# Side chains at the interface of a nanobody and a UPF0102 protein

The target was the bacterial UPF0102 protein Athens101428_277: MDRSQNKSIGNVGEELAAEFLRREKYKILGRNINYPFGEIDILARDRDGAIVIVEVKTVRGFGWGGAADLVRHSKQQKLRLLARAITQEFPKNNLRIDVIAIDGDEINHIKNAVF

The starting binder was a nanobody (VHH): QVQLQESGGGLVQAGGSLRLSCAASGSISDIDIMGWYRQAPGKEREFVAAITSSGFTVYRDSVKGRFTISRDNAKNTVYLQMNSLKPEDTAVYYCAAIEFYYGGNIGYWGQGTQVTVSS

Backbone model:
Amino acid sequence: MDRSQNKSIGNVGEELAAEFLRREKYKILGRNINYPFGEIDILARDRDGAIVIVEVKTVRGFGWGGAADLVRHSKQQKLRLLARAITQEFPKNNLRIDVIAIDGDEINHIKNAVF
Amino acid sequence: QVQLQESGGGLVQAGGSLRLSCAASGSISDIDIMGWYRQAPGKEREFVAAITSSGFTVYRDSVKGRFTISRDNAKNTVYLQMNSLKPEDTAVYYCAAIEFYYGGNIGYWGQGTQVTVSS
């Protein structure tokens, strides 16, 4: 039975991504953070103190090419706006935008996926 | 089509333990994630735990350290060992099988098994 219309599954990919980051010694600062112009899936701090905006994408099969192929141009622009807002809150930290792509049971962390 | 059959629910006193099982059958070749959700009366169904075919696990914070999810890939069966049970763990527990696709996921549900924790 296909139960795809059942909203209660939620975002399992995001749960996996957050746990992956914790195991990599990132500190999760927030999740599903809303701004009028977009939402941040995961906000984290890496081991070196950088603030990282993490976009989580689920894929099936074999995504190839750079990380920009995983995030549409319009979403990339929204992520850049979100980065400017985050910079106001963390003015002394380096900031970057990463993608975590989940392909079946593989979790792929792509650093600096959006400039 | 995927069929999921849960078992192992029941009534237990606070501090006790239960082990849930969920066997998957049918068109299961694309199922990457199996997991457990729960729903208390009058509440929305909530995530409890999930495990990938490679053994990577994730838990809801409130059960972390008390619950353990495991998977037998040869039997297509997932287990939830629930220790140190609390009355707030009372719910119908649903097995879920999850297949990822680009930009989303599709879930399949079992019929649920009742867990009741008395104080």

Residues are numbered sequentially along each chain, not by an antibody scheme. All structures and effects on binding were computed, not measured.

The site combined a helical face with neighbouring strands and loops. The target's helix offered nonpolar Ile9, Val12 and Leu16 alongside charged Glu15, Glu19 and Arg23. Nearby lay its segments Thr58 to Arg60 and Ile102 to Ile107. The nanobody met this surface with its three CDR loops and part of its framework.

## Step 1: V58N + F100T + N105F

Binder Val58 lay against target Glu15, Leu16 and Glu19. In CDR3, Phe100 reached from target Val12 and Leu16 to Thr58 and Ile102, while binder Asn105 grazed the helix. Predicted binding was greatly reduced, and the starting design was kept. The variant could not be placed reliably, but making two nonpolar contact residues polar plausibly contributed.

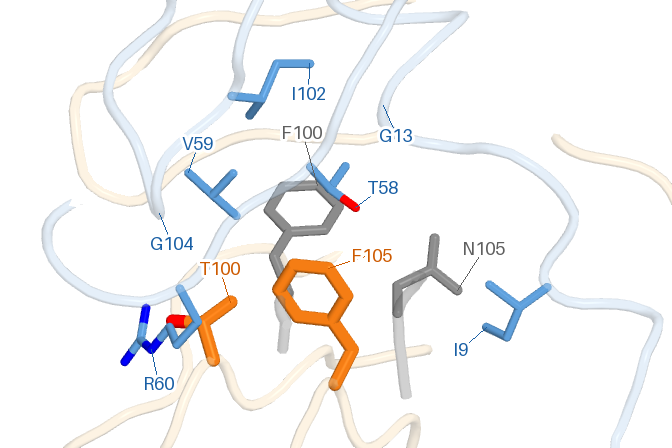
F100T and N105F, overlaid on the earlier pose near target Ile9, Thr58 and Ile102, with old side chains gray, new ones orange and target residues blue. In every panel, a dashed line is a polar contact in that particular model; some don't hold up in repeat predictions, and the text doesn't count them.

## Step 2: S53K

Ser53 in CDR2 formed a hydrogen bond with target Asp105. Lysine was predicted to strengthen binding, giving a new best design so far. Lys53 rested against target Gly104, and their backbones formed a hydrogen bond, which suggests a benefit from loop placement more than charge. Elsewhere, binder Phe100 gained a backbone hydrogen bond to target Arg60 but left Leu16, and binder Tyr37 and Tyr101 lost hydrogen bonds.

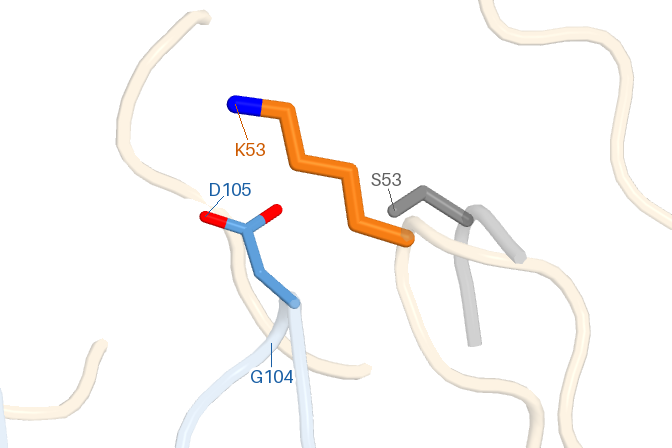
S53K beside target Gly104 and Asp105.

## Step 3: F56L + T57V + I98L

Binder Phe56 sat among target Leu16, Glu19, Phe20, Arg23 and Ile107. The backbone of binder Thr57 hydrogen-bonded to Arg23, and binder Ile98 covered target Ile9 and Val12. The variant was predicted to bind far more weakly and was dropped. No dependable complex emerged. Since all the new side chains were nonpolar, hydrophobicity alone was apparently not enough.

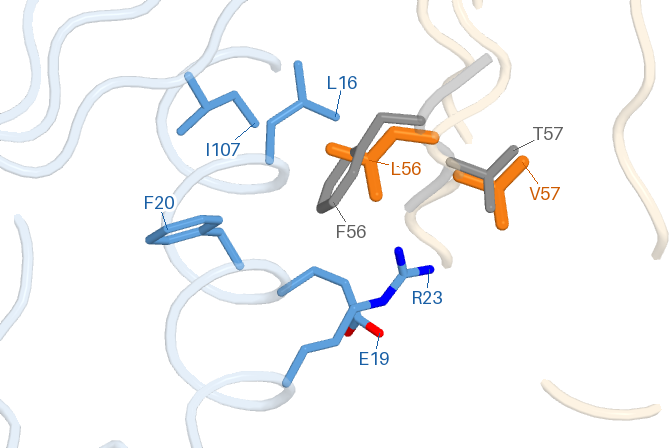
F56L and T57V near target Leu16, Phe20 and Arg23.

## Step 4: F56Y + I98L + Y102N

Binder Phe56 and Ile98 both touched the target helix, whereas Tyr102 in CDR3 had no lasting partner. Predicted binding fell sharply, so the S53K design stayed ahead. The binding geometry was uncertain, and the loss could not be assigned to any one substitution.

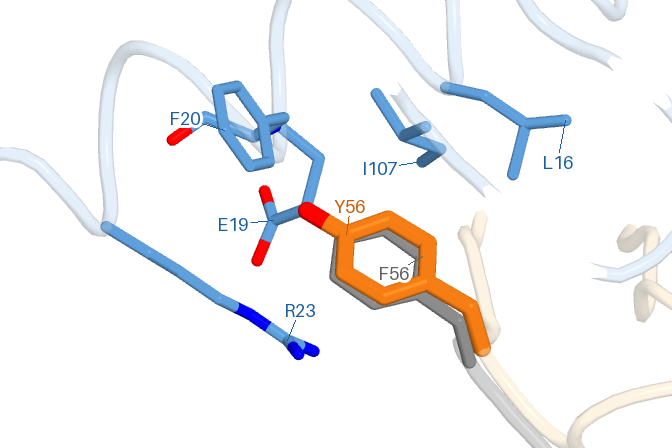
F56Y among target Leu16, Glu19, Phe20, Arg23 and Ile107.

## Step 5: T52M

Thr52 in CDR2 touched target Leu16. With methionine, predicted binding was improved, and T52M was carried forward with S53K. Met52 kept Leu16 and also reached target Asp105 and Ile107, while binder Asn105 gained a hydrogen bond to target Thr58. The longer, flexible side chain probably filled space between helix and strand that threonine could not reach.

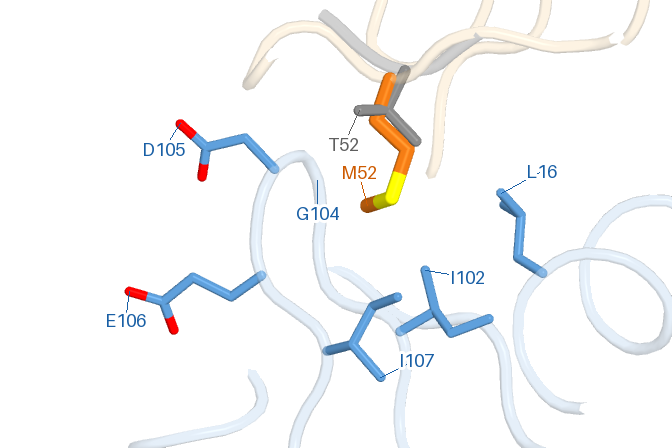
T52M with target Leu16, Asp105 and Ile107.

## Step 6: S54P + V58Y + G104I

Binder Ser54 contacted target Asp105, binder Val58 lay on the helix, and binder Gly104 brushed target Thr58. Together the substitutions were predicted to weaken binding greatly, and none was kept. Without a trustworthy structure the cause remained open: tyrosine may have crowded the helix, or adding proline and removing glycine may have strained the loops.

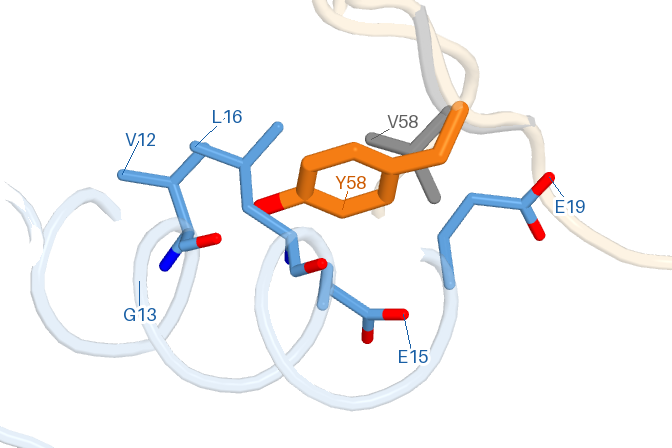
V58Y, overlaid on the earlier pose beside target Glu15, Leu16 and Glu19.

## Step 7: F56G

The ring of binder Phe56 occupied the patch around target Leu16, Phe20 and Ile107. The glycine variant was predicted to bind much more weakly and was set aside. It had no well-defined placement on the target. This single substitution showed the importance of Phe56, probably because its ring buried nonpolar surface, though glycine may also have loosened CDR2.

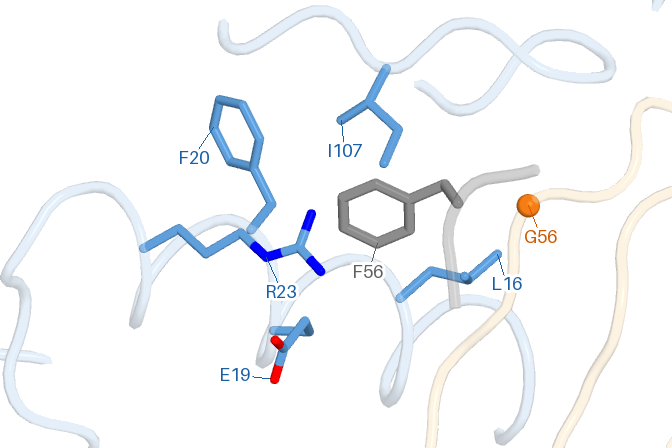
F56G facing target Leu16, Phe20 and Ile107.

## Step 8: F100G

Binder Phe100 now lay against target Thr58, Val59, Ile102 and Asp103, with its backbone hydrogen-bonded to Arg60. Predicted binding was reduced, and phenylalanine stayed. Gly100 made only faint contact with Arg60, and binder Asn105 lost its bond to target Thr58. The ring seems to have anchored CDR3 on the strands.

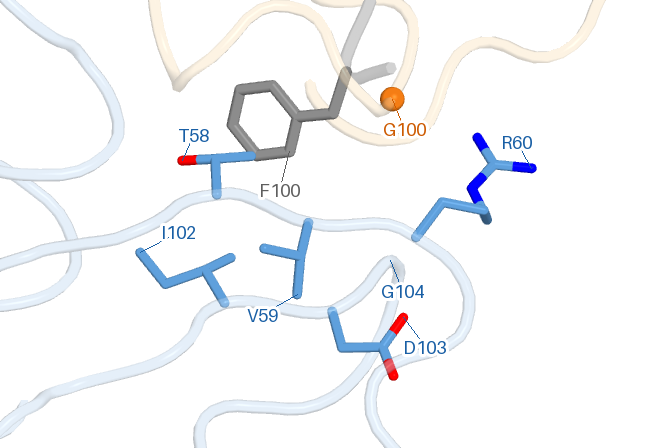
F100G near target Thr58, Val59, Arg60 and Ile102.

## Step 9: M52F

Binder Met52 spanned target Leu16, Asp105 and Ile107. Phenylalanine caused a large drop in predicted binding, so methionine was retained. The complex could not be modelled with confidence. A space that suited a flexible chain better than short threonine may have been too narrow for a rigid ring.

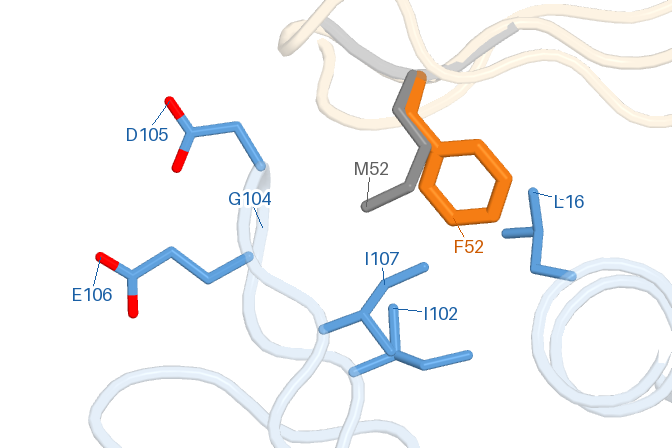
M52F, overlaid on the earlier pose near target Leu16, Asp105 and Ile107.

## Step 10: M52Q + Y101I + Y102H

Binder Met52 sat between helix and strand. In CDR3, Tyr101 skimmed target Arg60 and Tyr102 made no consistent contact. This variant was predicted to bind far more weakly and was discarded.

Gln52 kept target Leu16 and Asp105 and hydrogen-bonded to the backbone of target Gly104, but lost Ile107. Binder Ile101 and His102 only grazed target residues 58 to 60. A polar amide may have been a poor replacement for methionine beside nonpolar residues, although the CDR3 substitutions could also have been responsible.

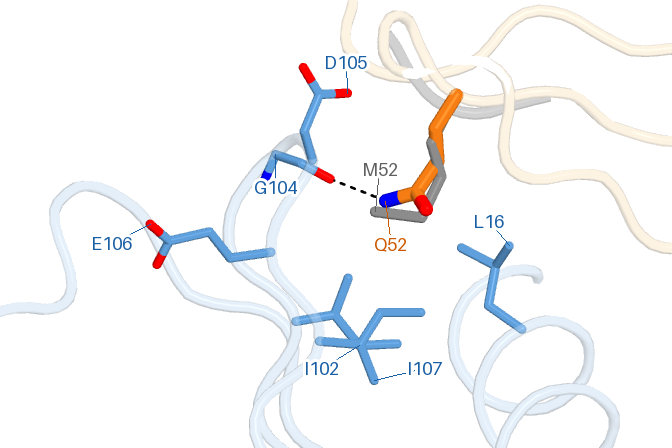
M52Q with target Leu16, Gly104, Asp105 and Ile107.

## Step 11: D32L + S54D + I98L

Asp32 in CDR1 formed a salt bridge with target Arg60. Binder Ser54 touched target Asp105, and binder Ile98 touched target Ile9 and Val12. Predicted binding was severely reduced, leaving the best design so far unchanged. No reliable arrangement was found. Electrostatics offered a possible explanation, since the variant removed a partner for Arg60 and put a negative charge near Asp105.

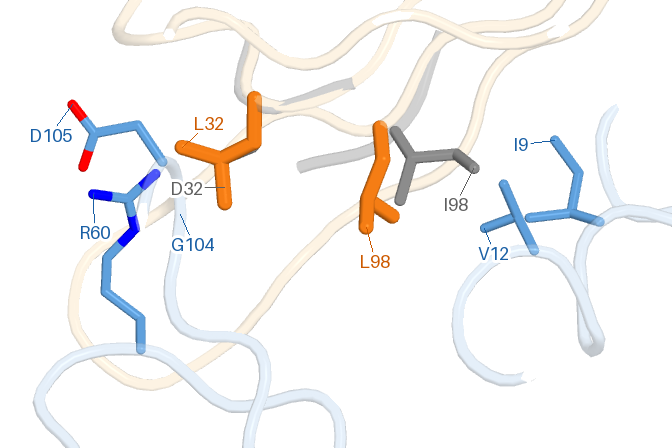
D32L and I98L, overlaid on the earlier pose near target Ile9, Val12 and Arg60.

## Step 12: A50F + T57H + Y108N

Binder Ala50 lightly touched target Val12, as binder Tyr108 did target Gln5 and Ile9. Binder Thr57 held target Arg23 through its backbone. Predicted binding was essentially unchanged, and the substitutions were not adopted.

Phe50 met target Val12 and Glu15, His57 preserved the backbone bond, and Asn108 stayed peripheral. Binder Tyr37 and Phe100 gained helix contacts, while binder Ser54 and Asn105 lost their partners. Gains and losses may have cancelled.

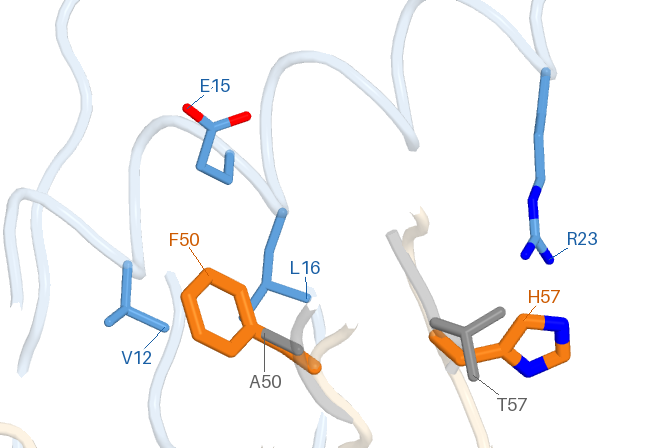
A50F and T57H along target Val12, Glu15, Leu16 and Arg23.

## Step 13: D30L + E99Q + G107Y

By this stage binder Asp30 only brushed target Arg60. In CDR3, Glu99 had no stable partner and Gly107 grazed target Gln5 and Ile9. The variant was predicted to bind more tightly and became the best design so far.

The nanobody shifted on the target. Tyr107 lay against target Ile9 and hydrogen-bonded to the backbone of Val12, while framework Tyr37 and Arg45 also closed onto Ile9. The backbones of binder Ser29 and Leu30 hydrogen-bonded to target Arg60, which Gln99 touched lightly. Binder Ile33, Ser54 and Ile98 gave up contacts. Better burial of Ile9 was a plausible source of the gain, but no substitution was tested alone.

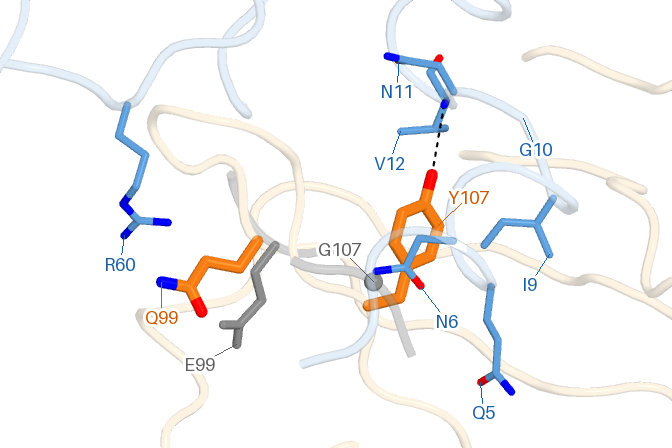
G107Y and E99Q with target Ile9, Val12 and Arg60.

## Step 14: I98L + G103D + G104E

Binder Ile98 rested on target Val12, while binder Gly103 and Gly104 made no persistent contacts. These substitutions were predicted to weaken binding and were not kept. Leu98 still touched Val12, and binder Asp103 formed a salt bridge with target Lys57. However, binder Arg45 left target Ile9 and Tyr107 lost its hydrogen bond. The new charge pair apparently did not make up for a poorer fit on the helix.

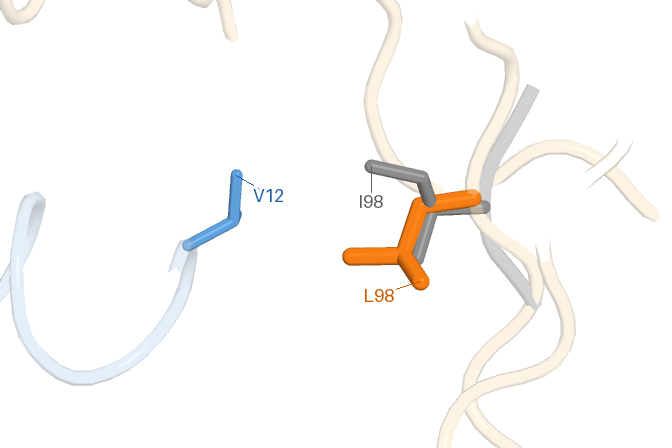
I98L beside target Val12.

## Step 15: F100K

Binder Phe100 still covered target Thr58, Val59, Ile102 and Asp103. With lysine, predicted binding was greatly reduced, and phenylalanine again stayed. The variant's position was unresolved. Like glycine, lysine removed the ring, and it probably added the cost of bringing a charge onto partly nonpolar surface.

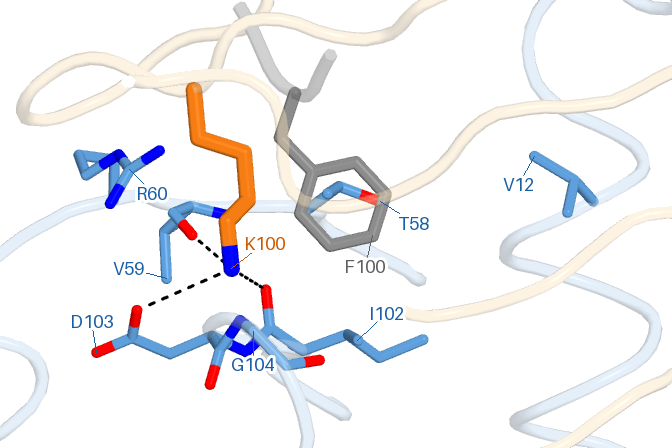
F100K near target Thr58, Val59, Ile102 and Asp103.

## Step 16: F56Y

Binder Phe56 remained among target Leu16, Glu19, Phe20, Arg23 and Ile107. Tyrosine, this time on its own, was predicted to weaken binding and was not retained. Tyr56 kept Leu16, Arg23 and Ile107 but lost Glu19 and Phe20. The added hydroxyl likely displaced the ring from a close fit.

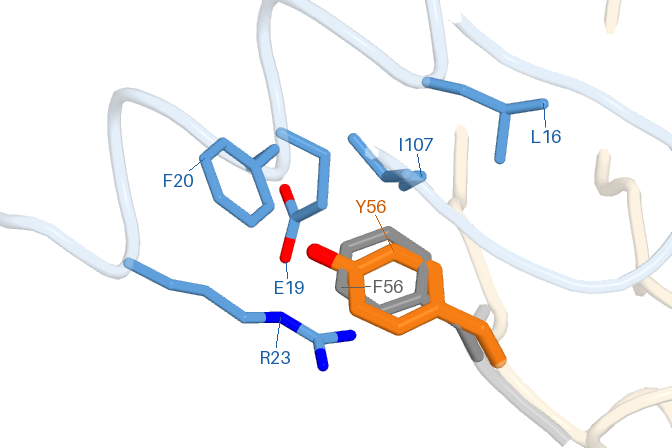
F56Y with target Leu16, Glu19, Phe20, Arg23 and Ile107.

## The best design: D30L + T52M + S53K + E99Q + G107Y

The top-ranked variant was predicted to bind far more tightly than the start, with a confidently modelled interface.

Its sequence was: QVQLQESGGGLVQAGGSLRLSCAASGSISLIDIMGWYRQAPGKEREFVAAIMKSGFTVYRDSVKGRFTISRDNAKNTVYLQMNSLKPEDTAVYYCAAIQFYYGGNIYYWGQGTQVTVSS

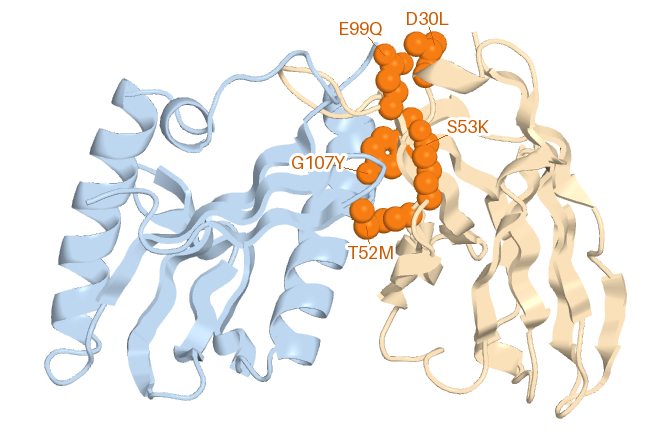
The whole final complex, with the target pale blue, the binder pale orange and side chains that differ from the start as orange spheres.

## What this target wants from a binder

The predictions favored phenylalanine at binder positions 56 and 100, the first beside target Leu16 and Phe20, the second on the strands around target Val59 and Ile102. They preferred flexible, nonpolar methionine at binder position 52, and lysine over serine at 53. Binder Leu30, Gln99 and Tyr107 were favored as a group, with closer packing around target Ile9 and backbone hydrogen bonds to target Arg60.

The best design also kept binder Asp32 paired with Arg60, and the branched, nonpolar Val58 and Ile98 against the helix. Every variant that replaced one of these had weaker predicted binding, although each also carried other substitutions.

The clearest things to avoid, according to the predictions, were glycine at binder position 56 or 100, tyrosine at 56, lysine at 100 and phenylalanine at 52. An added hydrogen bond or salt bridge did not guarantee better predicted binding when nonpolar packing was lost along with it.